# Antibody variants against the caspase-10 death effector domain

A phenylalanine on a helix of the human caspase-10 death effector domain marks this site, where it meets both chains of an antibody Fv. Leucines and isoleucines extend the nonpolar surface, with polar and charged residues nearby.

Target sequence: SFREKLLIIDSNLGVQDVENLKFLCIGLVPNKKLEKSSSASDVFEHLLAEDLLSEEDPFFLAELLYIIRQKKLLQHLNC

Starting design: VH: QVELVQSGAEVKKPGESLKISCKGSGYTFTKYWIGWVRQAPGKGLEWMGIIVPGQGYTRYSPSFQGQVTISADKSISTAYLQWSSLKASDTAMYYCARAGPPPSPFYYDYWGQGTLVTVSS VL: DIALTQPASVSGSPGQSITISCTGTSSDDEVLQFVSWYQQHPGKAPKLMIYELSERPSGVSNRFSGSKSGNTASLTISGLQAEDEADYYCSSFILNLFMSVFGGGTKLTVL

A model of the two together, with the target as the first chain:
């Protein structure tokens, strides 16, 4: 499922990757929610809640993964 | 028609406070980051920091951390750069600039006209 | 720490091509990941010429191109014209530091 693919992506991201994801989402996800996020999965849930991520439209997340030099993880997204 | 209009030139004395402004129009102000850039007379461009106006998040260059305050009032689409106590070395042209859209705010596509700040006794 | 080094000046004749370099002082791979170039005429605000290494904004002549090799980004201006005479700055956004840095600038003279 799509949620299982997001968990696989999360398992391949380190602490700095999560901090970079949080930074890139500033202004799109409320900062209070980003401050409380400790994993990539937390960030993904916020992106889903803001309608910035869905199975049908994963392109924003794909762009984030490319920016943080995790382009190998794009294979898990339909894009 | 994206435009950043800065407040006018200032002549101040050391120790005085100052707040200069940068008003954005022609776009949704809260969706773009605003950076501040200094240029001392005859010198190059220096990145001072950024603000995300929708949320007030700021990030400063280490050279300017604690030296200035960056802020915004999103209700009037305006960003600010502020000193509590000016020094002669603050004499410079100050530009505001709009960053590219998230998730790639890595460049500045529109620039204000600049505010010349002169600090002398 | 992290700085971008540019030559102080370059010159060329009308119709020639010139290249302005921008070299990172650190070998870290993120230093030149997100490079942009700005043109500044005397008394004017900077203008974005190249972003994300090699992309041109709408309205910027295709005589301007950007590239990177190793730890050096380059701005190339082909078919040099009198109006190209200006100061040019590279800038990089450093993702892991969440900040930008400008190079020292290069004065281009057209003879």
């Amino acid at each position: 499922s799509f949620r299982e693919k997001l968990l696989i992506i999360d398992s391949n991201l380190g602490v700095q990757d999560v901090e970079n994801l949080k930074f890139l989402c500033i202004g799109l996800v409320p900062n209070k929610k980003l401050e409380k996020s400790s994993s990539a999965s937390d960030v993904f849930e916020h992106l889903l809640a803001e309608d910035l991520l869905s199975e049908e439209d994963p392109f924003f997340l794909a762009e984030l993964l490319y920016i943080i030099r995790q382009k190998k993880l794009l294979q898990h997204l339909n894009c | 028609q994206v435009e950043l209009v800065q407040s006018g030139a200032e002549v101040k004395k050391p120790g005085e406070s100052l707040k200069i402004s940068c008003k954005g129009s022609g776009y949704t102000f809260t969706k773009y980051w605003i950076g501040w850039v200094r240029q001392a007379p005859g010198k190059g461009l220096e990145w001072m920091g950024i603000i995300v106006p929708g949320q007030g998040y700021t990030r400063y260059s280490p050279s300017f951390q604690g030296q200035v305050t960056i802020s915004a009032d999103k209700s009037i689409s305006t960003a600010y750069l502020q000193w509590s106590s000016l020094k002669a070395s603050d004499t410079a042209m100050y530009y505001c600039a709009r960053a590219g859209p998230p998730p790639s705010p890595f460049y500045y596509d529109y620039w204000g006209q600049g505010t010349l700040v002169t600090v002398s006794s | 720490d992290i700085a971008l080094t540019q030559p102080a000046s370059v010159s060329g004749s009308p119709g020639q091509s010139i290249t302005i370099s921008c070299t990172g002082t650190s070998s870290d791979d993120e230093v030149l990941q997100f490079v942009s170039w700005y043109q500044q005429h005397p008394g004017k605000a900077p203008k974005l010429m190249i972003y994300e290494l090699s992309e041109r904004p709408s309205g910027v002549s295709n005589r301007f191109s950007g590239s990177k090799s190793g730890n050096t980004a380059s701005l190339t201006i082909s078919g040099l014209q009198a109006e190209d005479e200006a100061d040019y700055y590279c800038s990089s956004f450093i993702l892991n530091l969440f900040m930008s840095v400008f190079g020292g600038g290069t004065k281009l003279t057209v003879l």

All structures are computed rather than measured, as is every judgment that a mutation strengthens, weakens or maintains binding. HC and LC mark the antibody's heavy and light chains, and residues without a prefix belong to the target. Numbering is sequential along each chain. Each trial is made from and compared with the reference, the best design up to that point.

Trial 1. HC F106M, LC Q33W and LC F98S give a predicted loss. HC Met106 keeps Ile67 but gives up Leu24, and LC Ser98 keeps Phe23 but no longer reaches Glu19 or Asn20. LC Trp33 adds packing and a backbone hydrogen bond at Tyr66, which apparently cannot make up for the missing phenylalanine rings.

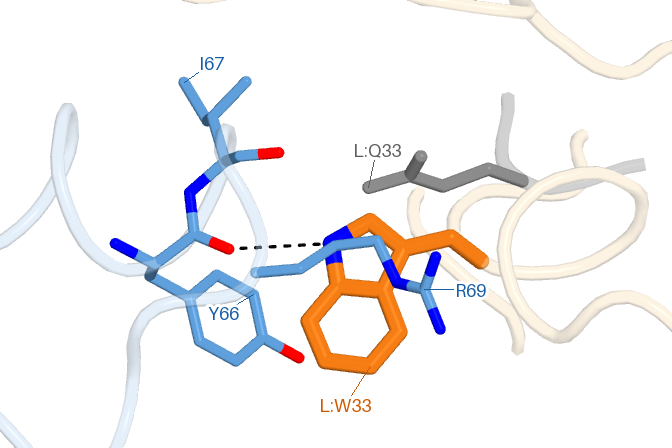
LC Q33W beside Tyr66, Ile67 and Arg69, with the old side chain gray, the new one orange and target residues blue. Throughout, dashed lines are the polar contacts of just the one model drawn; the text follows the consensus of the predictions, so the two can differ.

Trial 2. HC W33I, HC V52S and LC E30Y leave predicted binding about the same. HC Ile33 rests on Ile26, whereas the tryptophan covers Phe23. HC Ser52 only grazes the target, and LC Tyr30 finds no lasting partner. HC Ile50 and HC Pro105 now meet Phe23 and may compensate for the ring.

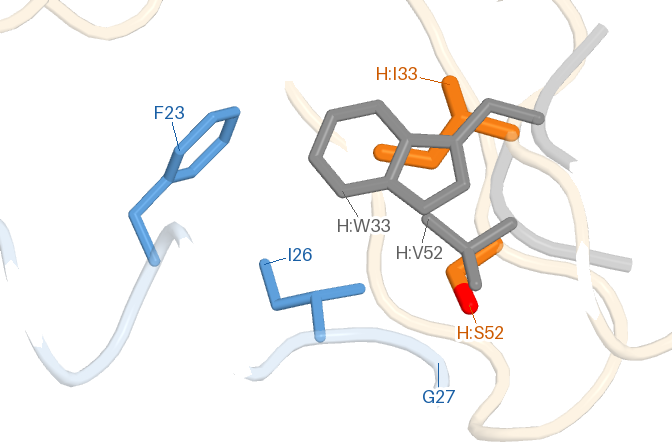
HC W33I and HC V52S with Phe23, Ile26 and Gly27.

Trial 3. With HC V52I and HC P103K, the predicted effect is neutral. HC Pro103 nestles against Phe60, Glu63, Leu64 and Ile67, while the lysine lies along Gly27 and Leu28 and hydrogen-bonds to the Gly27 backbone. HC Ile52 scarcely reaches Ile26. The new loop contacts may offset those lost on the helix.

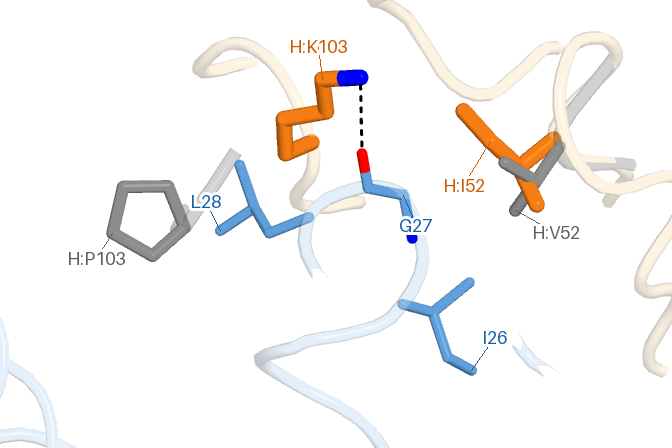
HC P103K and HC V52I near Ile26, Gly27 and Leu28, with the old binder laid onto the new pose.

Trial 4. LC D29E, LC Q33E and LC L95R bring a large predicted loss. The variant cannot be placed reliably on the target, so only the old contacts offer clues. LC Leu95 sits among Asn20, Leu24, Ile67 and Ile68, a mostly nonpolar setting that plausibly rejects a charged arginine. The other mutations alter partners of Arg69 and may contribute.

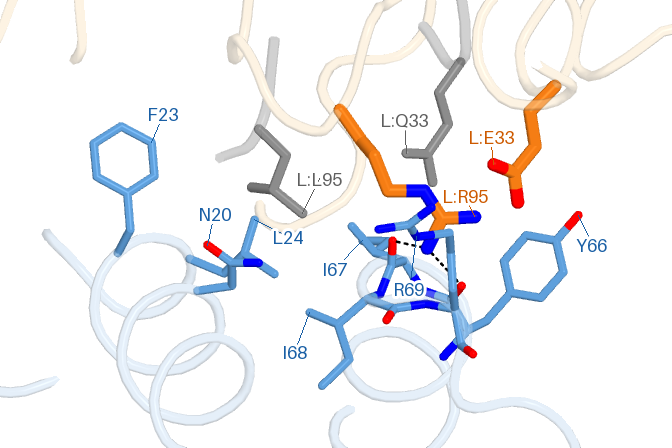
LC L95R and LC Q33E with Asn20, Leu24, Ile67, Ile68 and Arg69.

Trial 5. HC V52Y, LC D29E and LC F34Y produce little predicted change. HC Tyr52 lies on Gly27 instead of Ile26, and LC Tyr34 preserves the Ile67 contact. LC Glu29 keeps its charge but loses the salt bridge to Arg69, suggesting that this pairing is dispensable.

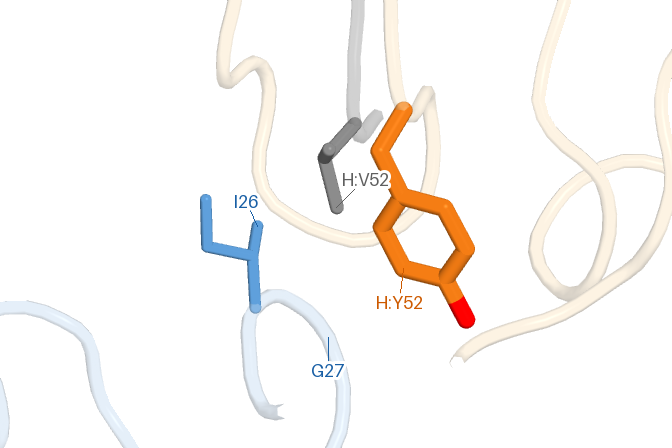
HC V52Y beside Ile26 and Gly27.

Trial 6. HC Q55E and LC F98Q yield a slight predicted gain, and both enter the reference. HC Glu55 retains the hydrogen bond to the Asn31 backbone and trades Gly27, Val29 and Pro30 for Ile26. LC Gln98 releases Glu19 and Asn20 but stays on Phe23, joined by HC Tyr57 and LC Leu95. Fuller coverage of Phe23 may explain the small advantage.

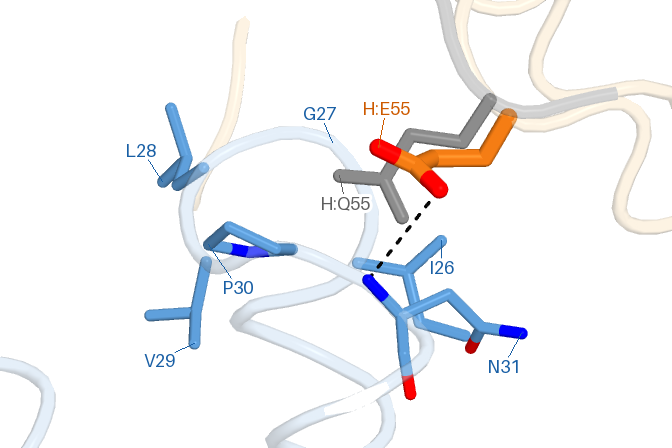
HC Q55E along the target stretch from Ile26 to Asn31.

Trial 7. HC E55D and LC Q33D are expected neither to help nor to hurt. The shorter HC Asp55 loses the Asn31 hydrogen bond. LC Asp33 gives up the bond to the Ile67 backbone and takes over the Arg69 salt bridge from LC Asp29, which forms a backbone hydrogen bond with Arg69 instead. The polar contacts here seem able to rearrange at little cost.

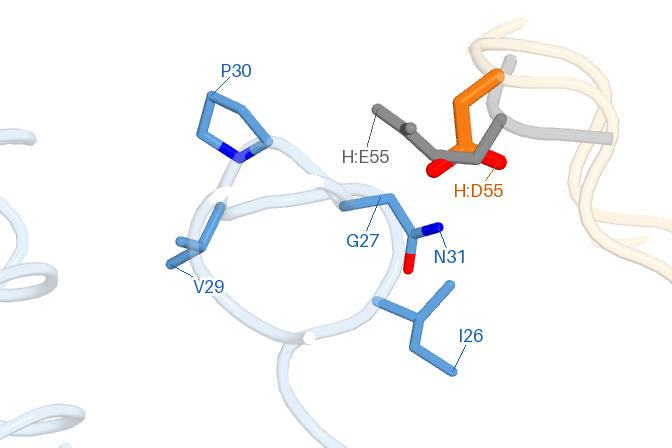
HC E55D near Ile26, Gly27 and Asn31.

Trial 8. With HC P103A, LC E30W and LC Q98I, predicted binding is much weaker. HC Ala103 touches Leu28 in place of the helical patch around Phe60 and Leu64, while HC Pro102 loses Leu28 and HC Glu55 loses Asn31. LC Trp30 leans on Arg69 and LC Ile98 keeps Phe23. The likelier cause is therefore the alanine, which lacks both proline's rigid ring and lysine's reach.

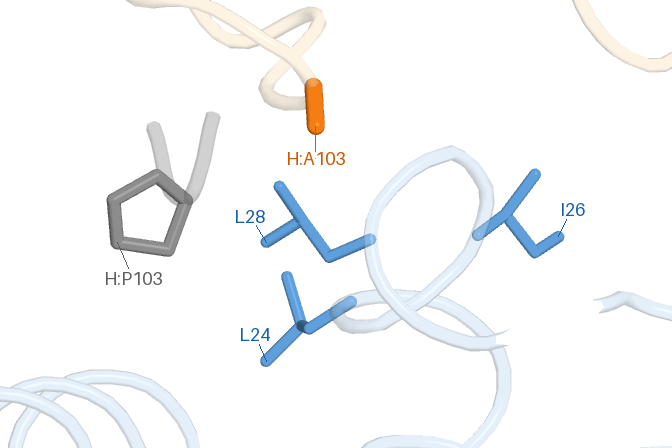
HC P103A with Leu24, Ile26 and Leu28, the old binder overlaid on the new pose.

Trial 9. HC E55N, HC P103R and LC D28Q hold predicted binding roughly level. HC Asn55 still hydrogen-bonds to Asn31, and LC position 28 has no stable contact before or after. HC Arg103 leaves the helix for Leu28, much as alanine does. Long, positively charged side chains appear tolerated here, though the contacts do not explain why arginine fares better.

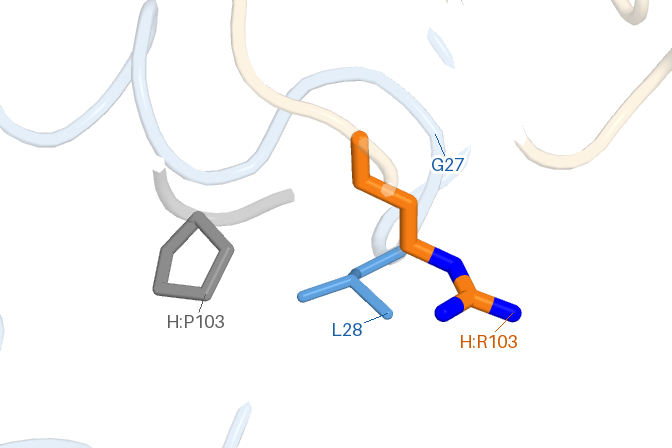
HC P103R beside Gly27 and Leu28, with the old binder superposed on the new pose.

Trial 10. HC E55S, HC F106W and LC F34Y are expected to hurt considerably. HC Ser55 loses the Asn31 hydrogen bond, and the bulkier HC Trp106 keeps Ile67 but not Leu24. LC Glu52 also comes near Glu63, a possible repulsion. LC Tyr34, which adds Tyr66, is less suspect because trial 5 accommodates it.

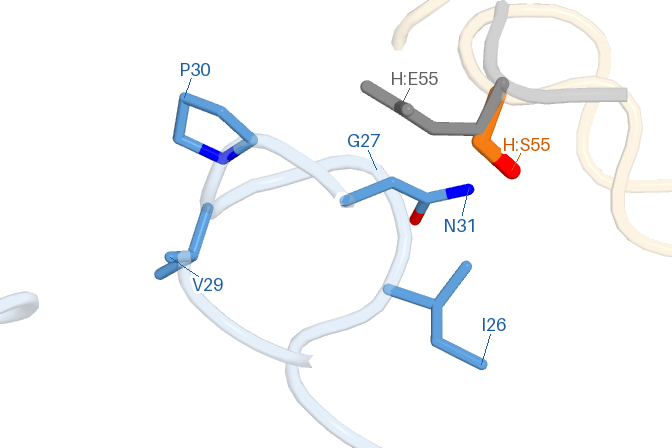
HC E55S with Ile26, Gly27, Val29, Pro30 and Asn31.

Trial 11. For HC P103H, HC F106V and LC F34I, the predicted effect is strongly negative. HC His103 meets Leu28 and Phe60 but abandons Glu63, Leu64 and Ile67, and HC Val106 loses Leu24. LC Ile34 touches Tyr66 as well as Ile67. The antibody shifts on the target and HC Glu55 leaves Asn31, suggesting that the shape of CDR-H3 helps seat the other loops.

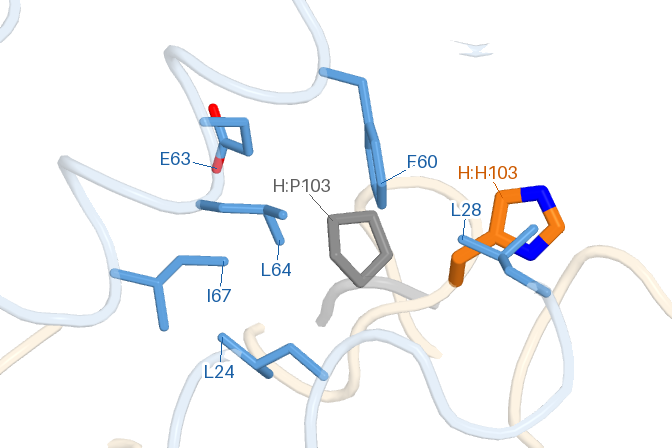
HC P103H among Leu28, Phe60, Glu63, Leu64 and Ile67.

Trial 12. HC W33Y, HC F106I and LC D29L weaken predicted binding. HC Tyr33 keeps Phe23, but HC Ile106 turns to that residue too, leaving Leu24 and Ile67. LC Leu29 loses Arg69, and HC Glu55 again parts from Asn31. Since trial 5 tolerates losing the salt bridge, the missing HC Phe106 ring is the more plausible cause.

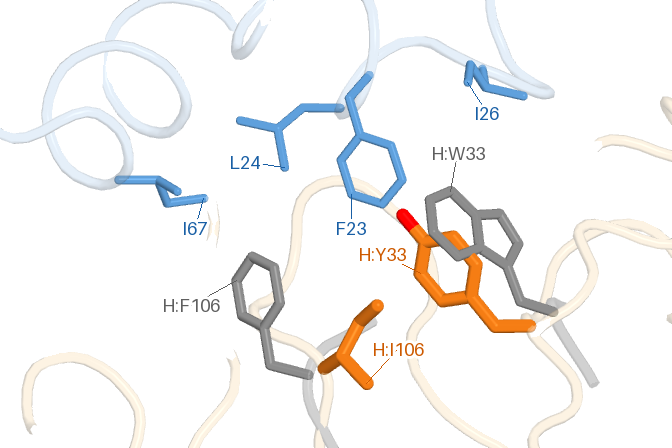
HC F106I and HC W33Y with Phe23, Leu24, Ile26 and Ile67.

Trial 13. LC D29Y and LC Q98Y make no clear difference to predicted binding. LC Tyr29 forfeits the Arg69 salt bridge, while LC Tyr98 stays on Phe23 and adds hydrogen bonds to Gln16 and Asn20. HC Glu55 and HC Tyr57 lose some packing. These changes may cancel, or each may matter little.

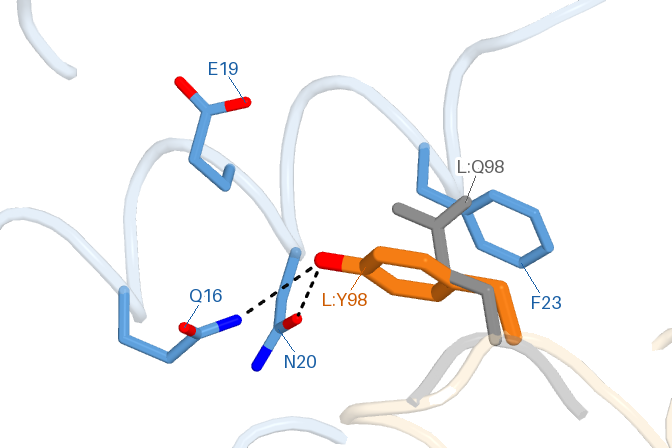
LC Q98Y with Gln16, Glu19, Asn20 and Phe23.

Trial 14. With HC V52L, HC Y57V and LC F34Y, predicted binding is stronger, and this variant becomes the reference. HC Leu52 and HC Val57 both keep Ile26, now joined by HC Trp33, and HC Arg59 replaces HC Tyr57 on Phe23. LC Tyr34 only brushes Tyr66 and Ile67, and HC Glu55 moves from Asn31 to Gly27. A better nonpolar fit around Ile26 may outweigh the lost contacts.

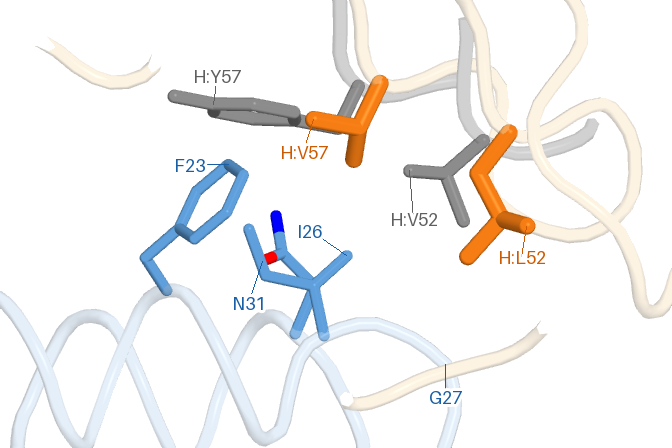
HC Y57V and HC V52L near Phe23, Ile26, Gly27 and Asn31.

Trial 15. HC E55T and HC F106V lead to a predicted loss. HC Thr55 merely skims Gly27, where the glutamate packs, and HC Val106 loses Ile67 without finding another partner. Valine is probably too short to stand in for the ring, and a new salt bridge from LC Asp28 to Arg69 does not rescue the variant.

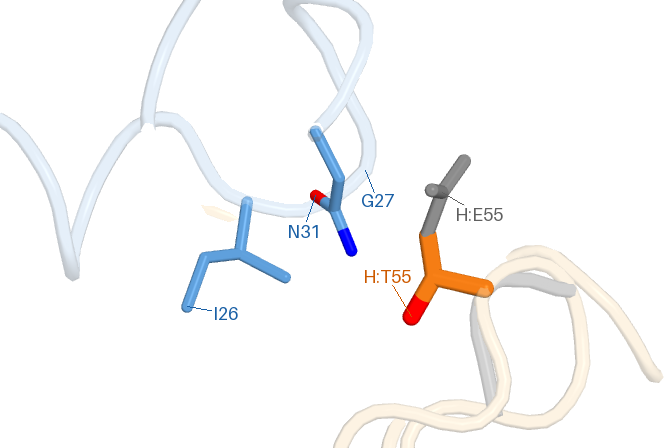
HC E55T beside Ile26, Gly27 and Asn31.

Trial 16. HC L52H, HC S104R and LC Y34F have a positive predicted effect and are carried forward. Where serine hardly reaches the target, HC Arg104 forms a salt bridge with Glu63 and lies against Ile67. HC His52 covers Gly27 as well as Ile26, the restored LC Phe34 settles on Ile67, and HC Glu55 regains the Asn31 backbone. Arginine suits an acid beside a nonpolar patch, but its share of the gain is not isolated.

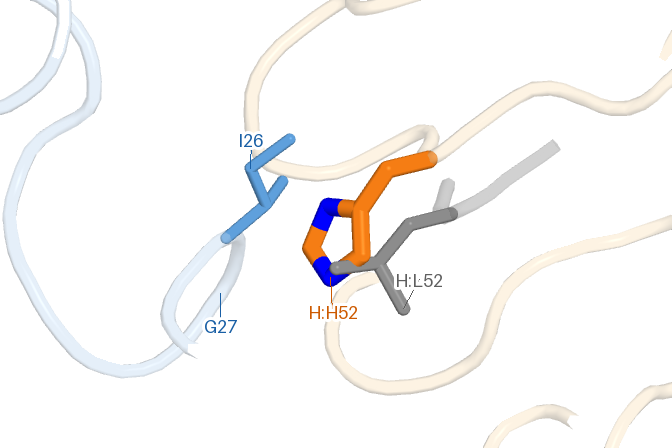
HC L52H with Ile26 and Gly27.

The trial 16 variant ranks best overall, with much stronger predicted binding than the start and a confidently modelled interface. It differs from the start by HC V52H, HC Q55E, HC Y57V, HC S104R and LC F98Q.

Final design: VH: QVELVQSGAEVKKPGESLKISCKGSGYTFTKYWIGWVRQAPGKGLEWMGIIHPGEGVTRYSPSFQGQVTISADKSISTAYLQWSSLKASDTAMYYCARAGPPPRPFYYDYWGQGTLVTVSS VL: DIALTQPASVSGSPGQSITISCTGTSSDDEVLQFVSWYQQHPGKAPKLMIYELSERPSGVSNRFSGSKSGNTASLTISGLQAEDEADYYCSSFILNLQMSVFGGGTKLTVL

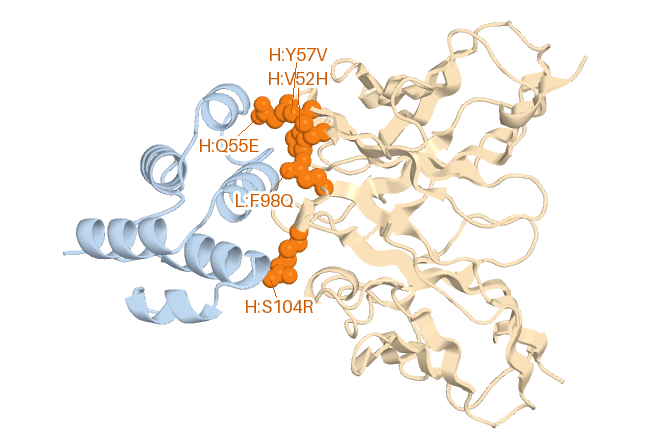
The whole final complex, with the target pale blue, the binder pale orange and side chains that differ from the start as orange spheres.

The predictions favor close nonpolar packing over Leu24, Leu64 and Ile67, supplied by HC Pro103, HC Phe106 and LC Leu95, with LC Phe34 alongside. Every trial combines mutations, so preferences at single positions are inferences. The most consistent is phenylalanine at HC 106, since every variant with methionine, tryptophan, valine or isoleucine there shows a predicted loss.

Around that core, the predictions favor enclosing Phe23, here with HC Trp33, LC Phe93 and their neighbors, and covering Ile26 with histidine or leucine at HC 52 beside a compact valine at HC 57. The preferred polar partners are arginine at HC 104 for Glu63 and glutamate at HC 55 for the Asn31 backbone. LC 98 and the residues facing Arg69 allow more variety.

Besides replacing HC Phe106, the changes to avoid are those that accompany predicted losses: alanine or histidine at HC 103, arginine at LC 95 and, less certainly, serine or threonine at HC 55. Lysine and arginine at HC 103 appear tolerated, but bring no predicted gain over proline.